# Shaping a nanobody against an Acidithiobacillus glutaredoxin domain

The target is a glutaredoxin domain-containing protein from Acidithiobacillus, and the sequence used may be just one of its domains.

Target sequence: MLTVPETDITIYTTPCCTDCEAIKRYLQELGFQYIEQDASLPGVAEALEKHYGFRSVPLTVIGESFFCGTFAEQKPRIDEALSRREL

The site spans two helical stretches and adjoining loops, mixing hydrophobic and acidic side chains. The binder is a 126-residue nanobody, numbered sequentially rather than by an antibody convention.

Starting design: QVQLQESGGGLVQAGGSLRLSCAASERTLSIYNVGWFRQGPGKEREFAAAISFSGRRTYYADSVKGRFTISRDNDKNTVYLQMNSLKPDDTAVYYCAAARPGRRRFRDFEKYVEYWGQGTQVTVSS

Modelled complex:
């Protein structure tokens, strides 16, 4: 009984976050798998701040890179990080 | 259903140039990696060039590097292959191919192509 997720993409979200939904939709349309973490759950926001220096969502993590801000602000960085993956 | 339509093929003398276009009819190409493959007479289909969905990365087969340039114009929903310094060995049917970036590993691009065009003939005469 093994779970073997093959993804290095995590997005931290909260309920009712329009930019969070935009990023998830974008990744889904591109065909990428990702792990979603609910930053409204107890302790998650504190862990975010400890690890990344941010509490803000959406926070997108791709490999060792991370991005915050609106979808429009994140998109160029997301595109570059995803483009470094194999064609 | 997405359909890819190639255009711009034809007959050209060696040393000449052609520009191929690949356009999609029902869905934006902006979320797809797009490549060009070619199949010459009596040969297996081979990779020629590709451009990533964001346009940030381009790839070329050694046989066309320096002579072919792939580009994309997402406003026109079109990918182009500019072919310069054409040689008789470039004679082939050229196919446009599209695949979403998250559905494949690099070495498997052709294997994970979701949509193929029908091809456009390029003939380079001596």

Initially, the binder's three recognition loops, CDR1, CDR2 and CDR3, all meet target L30. CDR2 also lies along the helix bearing target D79 and S83, while CDR3 reaches target E86 and L87.

Every structure and binding effect described here is computed, not measured. Each trial alters the working design, the best so far, and is judged against it.

## Trial 1

Problem: What happens when S54R puts a long, positive side chain into CDR2?

Solution: Predicted affinity falls sharply. Binder S54 rests against target D79 and hydrogen-bonds to target S83, whereas the variant yields no reliable pose. Arginine may be too large here, despite its acidic neighbour. Serine stays.

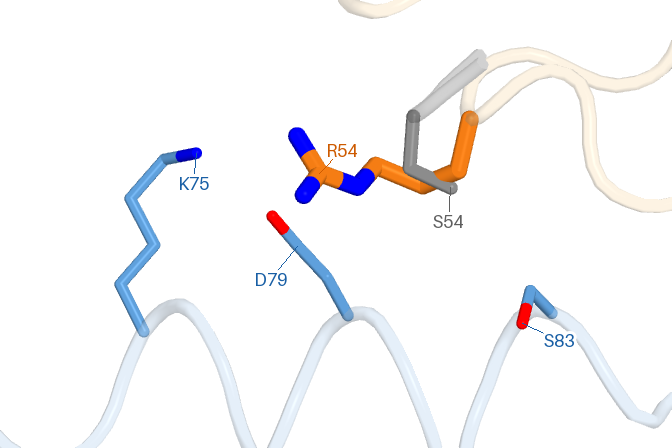
Binder S54R near target K75, D79 and S83, with the old side chain gray, the new one orange and target residues blue. Throughout, dashed lines are the polar contacts of just the one model drawn; only those that persist from model to model count as bonds in the text.

## Trial 2

Problem: How does CDR3 respond to gaining a side chain through G102M?

Solution: The mutation is predicted to diminish binding. Binder G102 makes a backbone-to-backbone hydrogen bond with target L30, and with methionine the complex cannot be modelled confidently. Glycine's small size and flexibility probably permit that close approach. It is retained.

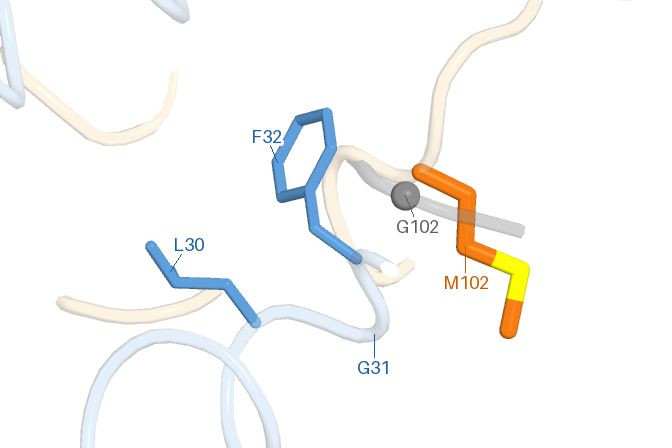
Binder G102M beside target L30, G31 and F32.

## Trial 3

Problem: What does F53N+R56Y+P101F, spanning CDR2 and CDR3, do?

Solution: The combination is predicted to diminish binding greatly. Binder F53 lies against target L30, D79 and L82, and binder P101 against target L30 and F32. Binder R56 touches target E80 and S83 and hydrogen-bonds to the backbone of target P76. The variant has no dependable pose, and no single mutation can be blamed. None is adopted.

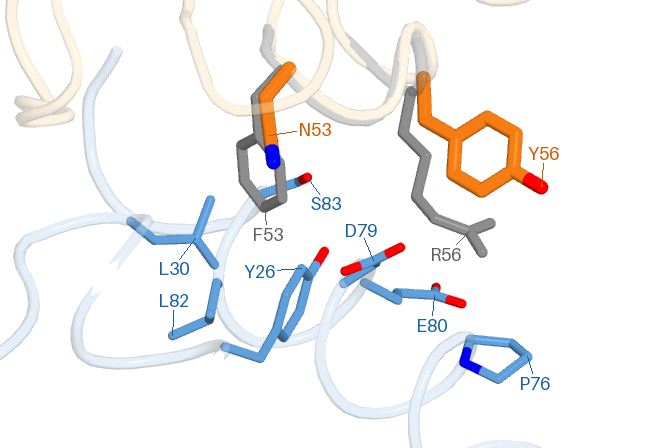
F53N and R56Y, laid onto the earlier pose, with target L30, P76, D79, E80, L82 and S83.

## Trial 4

Problem: How does an aromatic ring fare in CDR1, introduced by I31Y?

Solution: Predicted affinity rises. Binder I31 touches target E29 and L30; tyrosine keeps those contacts and also reaches target Y26. Its broad ring plausibly covers more of this helix face. I31Y joins the working design.

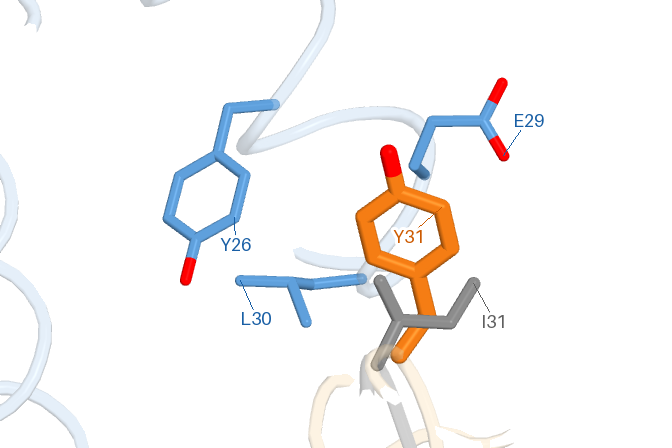
Binder I31Y with target Y26, E29 and L30.

## Trial 5

Problem: What follows from N33T, a swap between polar residues in CDR1?

Solution: This swap is predicted to diminish binding. In the working design, binder N33 only grazes target E86, and threonine has no lasting target contact. Binder R56 also loses its hydrogen bond to the backbone of target P76, so the effect may be indirect, through loop positioning. Asparagine remains.

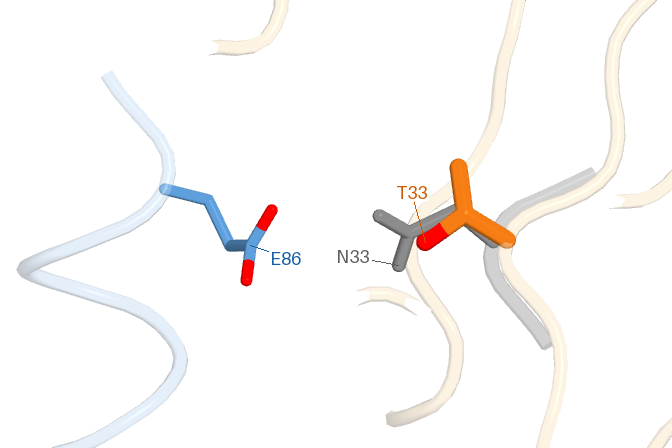
Binder N33T and target E86.

## Trial 6

Problem: What is the joint effect of S54Q+R56Y in CDR2 and F106L in CDR3?

Solution: Together they are predicted to boost binding. Binder Q54 still rests on target D79, but trades serine's hydrogen bond to target S83 for bonds to target E86 and the D79 backbone. Binder Y56 keeps arginine's contacts with target D79, E80 and S83, while giving up a salt bridge to E80 and the bond to target P76.

Where binder F106 merely brushes target E86 and L87, leucine settles against both and forms a backbone-to-backbone hydrogen bond with E86. Binder R57 also reaches E86, while binder F53 leaves target D79 and binder Y59 leaves target L87. A closer fit around E86 may explain the gain, but the credit belongs to the set, which is carried forward.

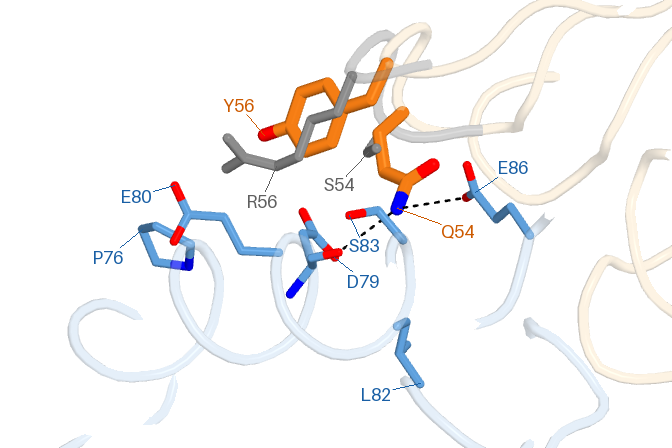
Binder R56Y and S54Q with target P76, D79, E80, L82, S83 and E86.

## Trial 7

Problem: How does a smaller ring, from Y56H, perform in CDR2?

Solution: Predicted affinity falls. Binder Y56 spans target D79, E80 and S83, but histidine touches only S83. Binder F53 regains target D79, while binder Q54 loses its bond to that residue's backbone. The larger ring probably seats CDR2 better along the helix, and tyrosine is kept.

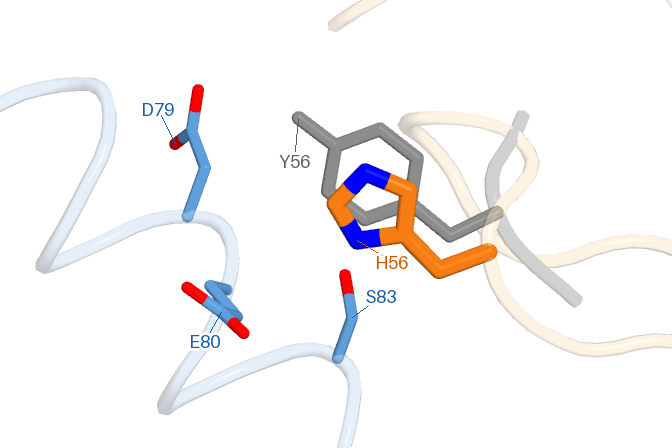
Binder Y56H alongside target D79, E80 and S83.

## Trial 8

Problem: What comes of trading a CDR3 charge for a ring with R104Y?

Solution: A large fall in predicted affinity follows. Binder R104 has no persistent target contact in the working design, and tyrosine only skims target P5. Binder R107 meanwhile stops resting on target L87. These small shifts do not explain so large an effect. Arginine stays.

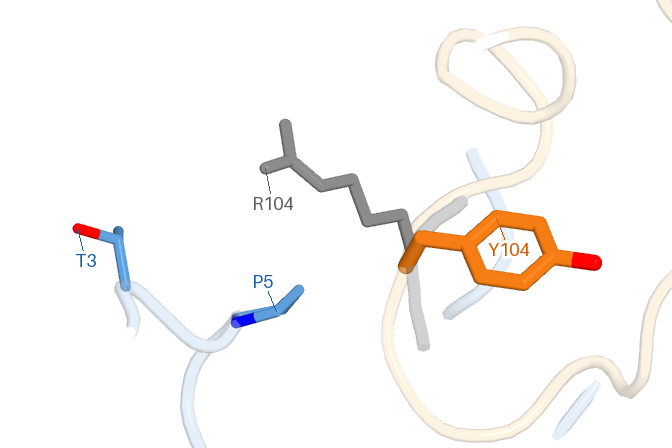
Binder R104Y near target T3 and P5.

## Trial 9

Problem: What does P101F do on its own in CDR3?

Solution: It is predicted to diminish binding severely. Binder P101 nestles against target L30 and F32, but phenylalanine gives no trustworthy pose. Proline's compact ring restrains the backbone and may hold the loop in shape. This mutation could by itself account for trial 3, and it is discarded.

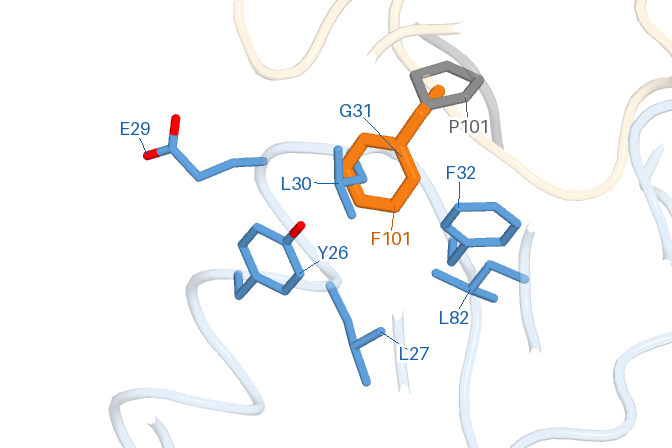
P101F, laid onto the earlier pose, with target Y26, L27, E29, L30, G31, F32 and L82.

## Trial 10

Problem: What happens when R103G removes a side chain from CDR3?

Solution: The removal is predicted to boost binding. Binder R103 grazes target G31, while glycine lightly touches target P5 and F32. Binder K111 gains contact with target L2, and binder R107 no longer rests on target L87. Glycine contributes little surface, so it may instead let the loop settle differently. R103G enters the working design.

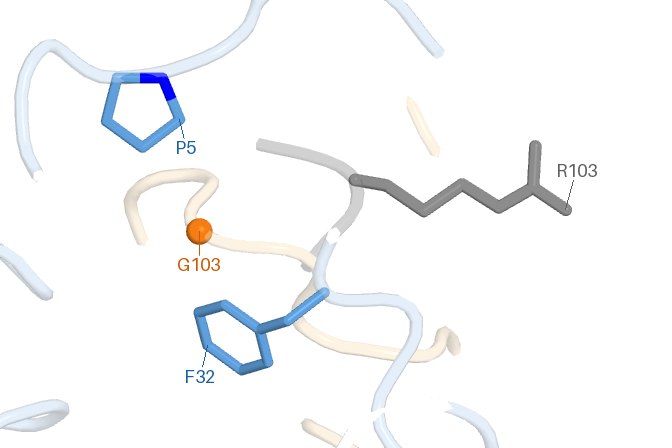
R103G with target P5 and F32, the old binder laid onto the new pose.

## Trial 11

Problem: How does CDR2 respond when Q54L replaces an amide with a hydrocarbon?

Solution: Predicted affinity falls steeply. Leucine still touches target D79, but cannot make glutamine's side-chain hydrogen bonds, and the links to target E86 and the D79 backbone disappear. Binder Y56 loses target D79, binder R57 loses target E86, and binder L106 loses its backbone bond to E86, although binder F53 now touches E86. With trial 1, this suggests a need for a neutral polar residue. Glutamine is retained.

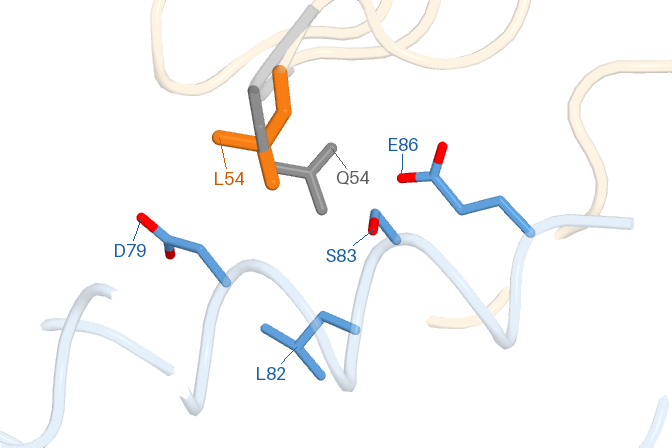
Binder Q54L among target D79, L82, S83 and E86.

## Trial 12

Problem: What is the effect of placing tryptophan in CDR3 through G102W?

Solution: Binding is predicted to diminish drastically. Binder G102 bonds to the backbone of target L30, whereas the tryptophan variant cannot be placed with confidence. As with methionine, a bulky side chain probably obstructs this approach. Glycine remains.

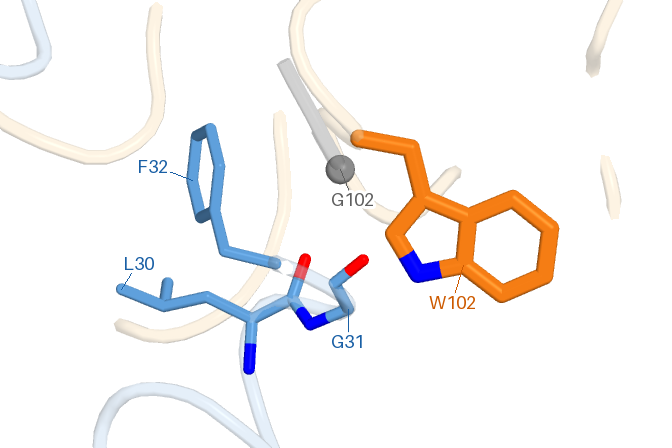
Binder G102W next to target L30, G31 and F32.

## Trial 13

Problem: How does leucine compare with tyrosine in CDR1, through Y31L?

Solution: Predicted affinity falls. Binder L31 touches target Y26, E29 and L30, just as tyrosine does, so reaching Y26 is not the whole explanation for trial 4. Elsewhere, binder R105 loses target E86 and binder K111 loses target L2. The ring may position the nanobody better than either aliphatic residue, and it stays.

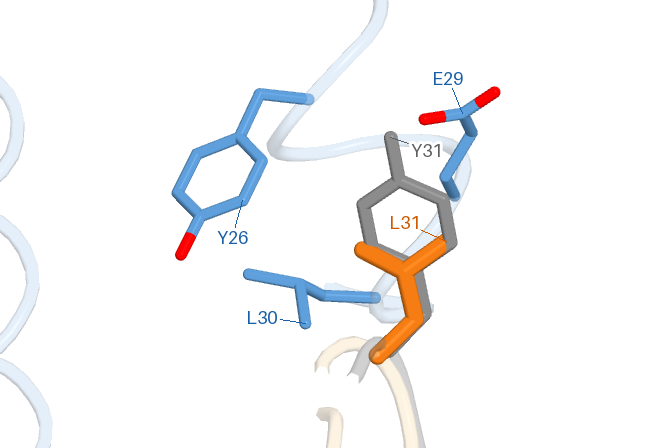
Binder Y31L with target Y26, E29 and L30.

## Trial 14

Problem: What does removing a CDR1 charge with R27M do?

Solution: Predicted affinity is essentially unchanged. Neither arginine nor methionine at binder position 27 contacts the target consistently, which fits a position outside the interface. The working design keeps arginine.

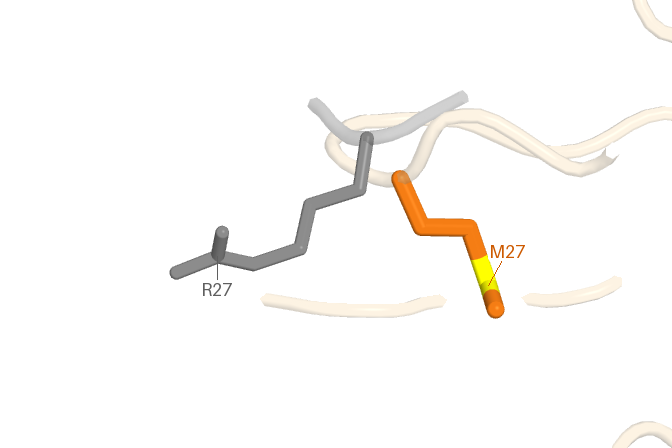
Binder R27M, with no target residue close enough to draw.

## Trial 15

Problem: How does the aliphatic substitution P101L fare in CDR3?

Solution: Here predicted affinity falls a long way. Binder P101 sits against target L30 and F32, and leucine, like phenylalanine, leaves the pose uncertain. Hydrophobicity alone seems insufficient, with proline's shape or rigidity the likelier requirement. Proline is kept.

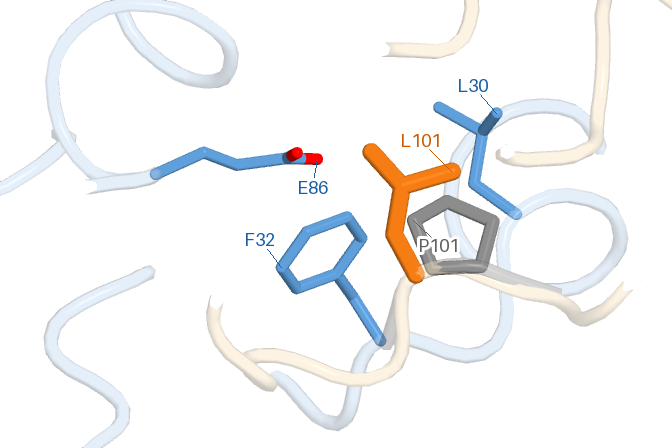
Binder P101L with target L30, F32 and E86.

## Trial 16

Problem: What happens when R107W exchanges a CDR3 arginine for tryptophan?

Solution: The exchange is predicted to diminish binding greatly. Binder R107 hydrogen-bonds to the backbone of target L87, whereas tryptophan only leans against that residue. Binder K111 also loses target L2. Added surface apparently cannot replace the polar link, so arginine stays.

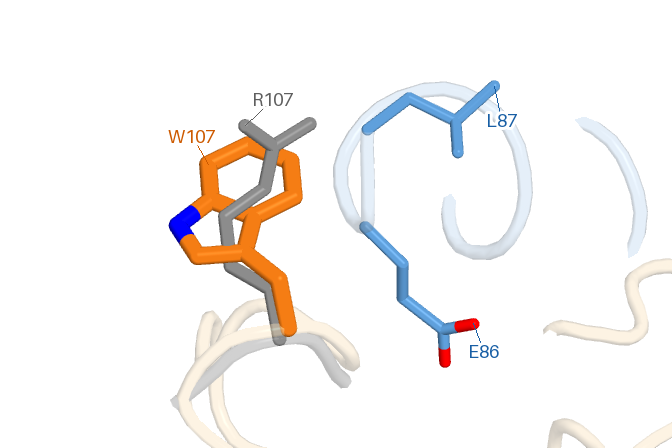
Binder R107W beside target E86 and L87.

## The resulting design

The best design comes from trial 10 and carries I31Y+S54Q+R56Y+R103G+F106L. Its predicted affinity is far above the starting design's, and its interface is modelled with confidence.

Final design: QVQLQESGGGLVQAGGSLRLSCAASERTLSYYNVGWFRQGPGKEREFAAAISFQGYRTYYADSVKGRFTISRDNDKNTVYLQMNSLKPDDTAVYYCAAARPGGRRLRDFEKYVEYWGQGTQVTVSS

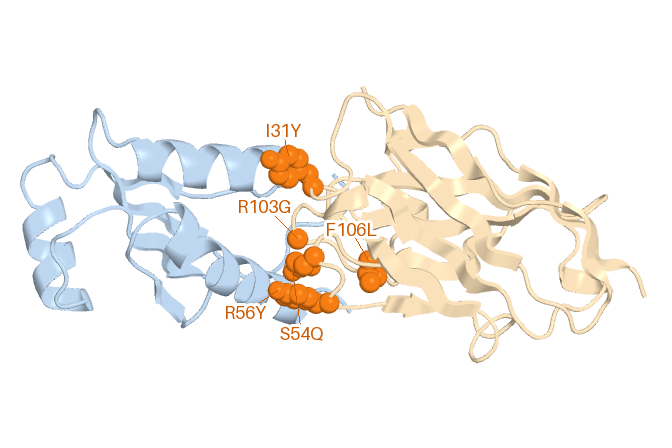
The final complex, with the target pale blue, the binder pale orange and side chains differing from the start as orange spheres.

## What this target wants

Around target Y26, L30 and F32, the predictions favor a shaped hydrophobic surface: tyrosine at binder 31, proline at 101 and glycine at 102 for the backbone bond to L30. Binder F53 and R100 also cover L30, and glycine is preferred to arginine at binder 103.

Along target D79 to E86, they favor a neutral hydrogen-bonding side chain such as glutamine at binder 54, with tyrosine rather than histidine at 56. At target E86 and L87, binder L106 and R107 supply hydrogen bonds to the backbone, although leucine's own benefit is never isolated.

The predictions argue against bulk at binder 101 or 102, arginine or leucine at 54, and aromatic replacements for R104 or R107. They also favor keeping binder N33 and R104, even though neither makes much direct contact when tested.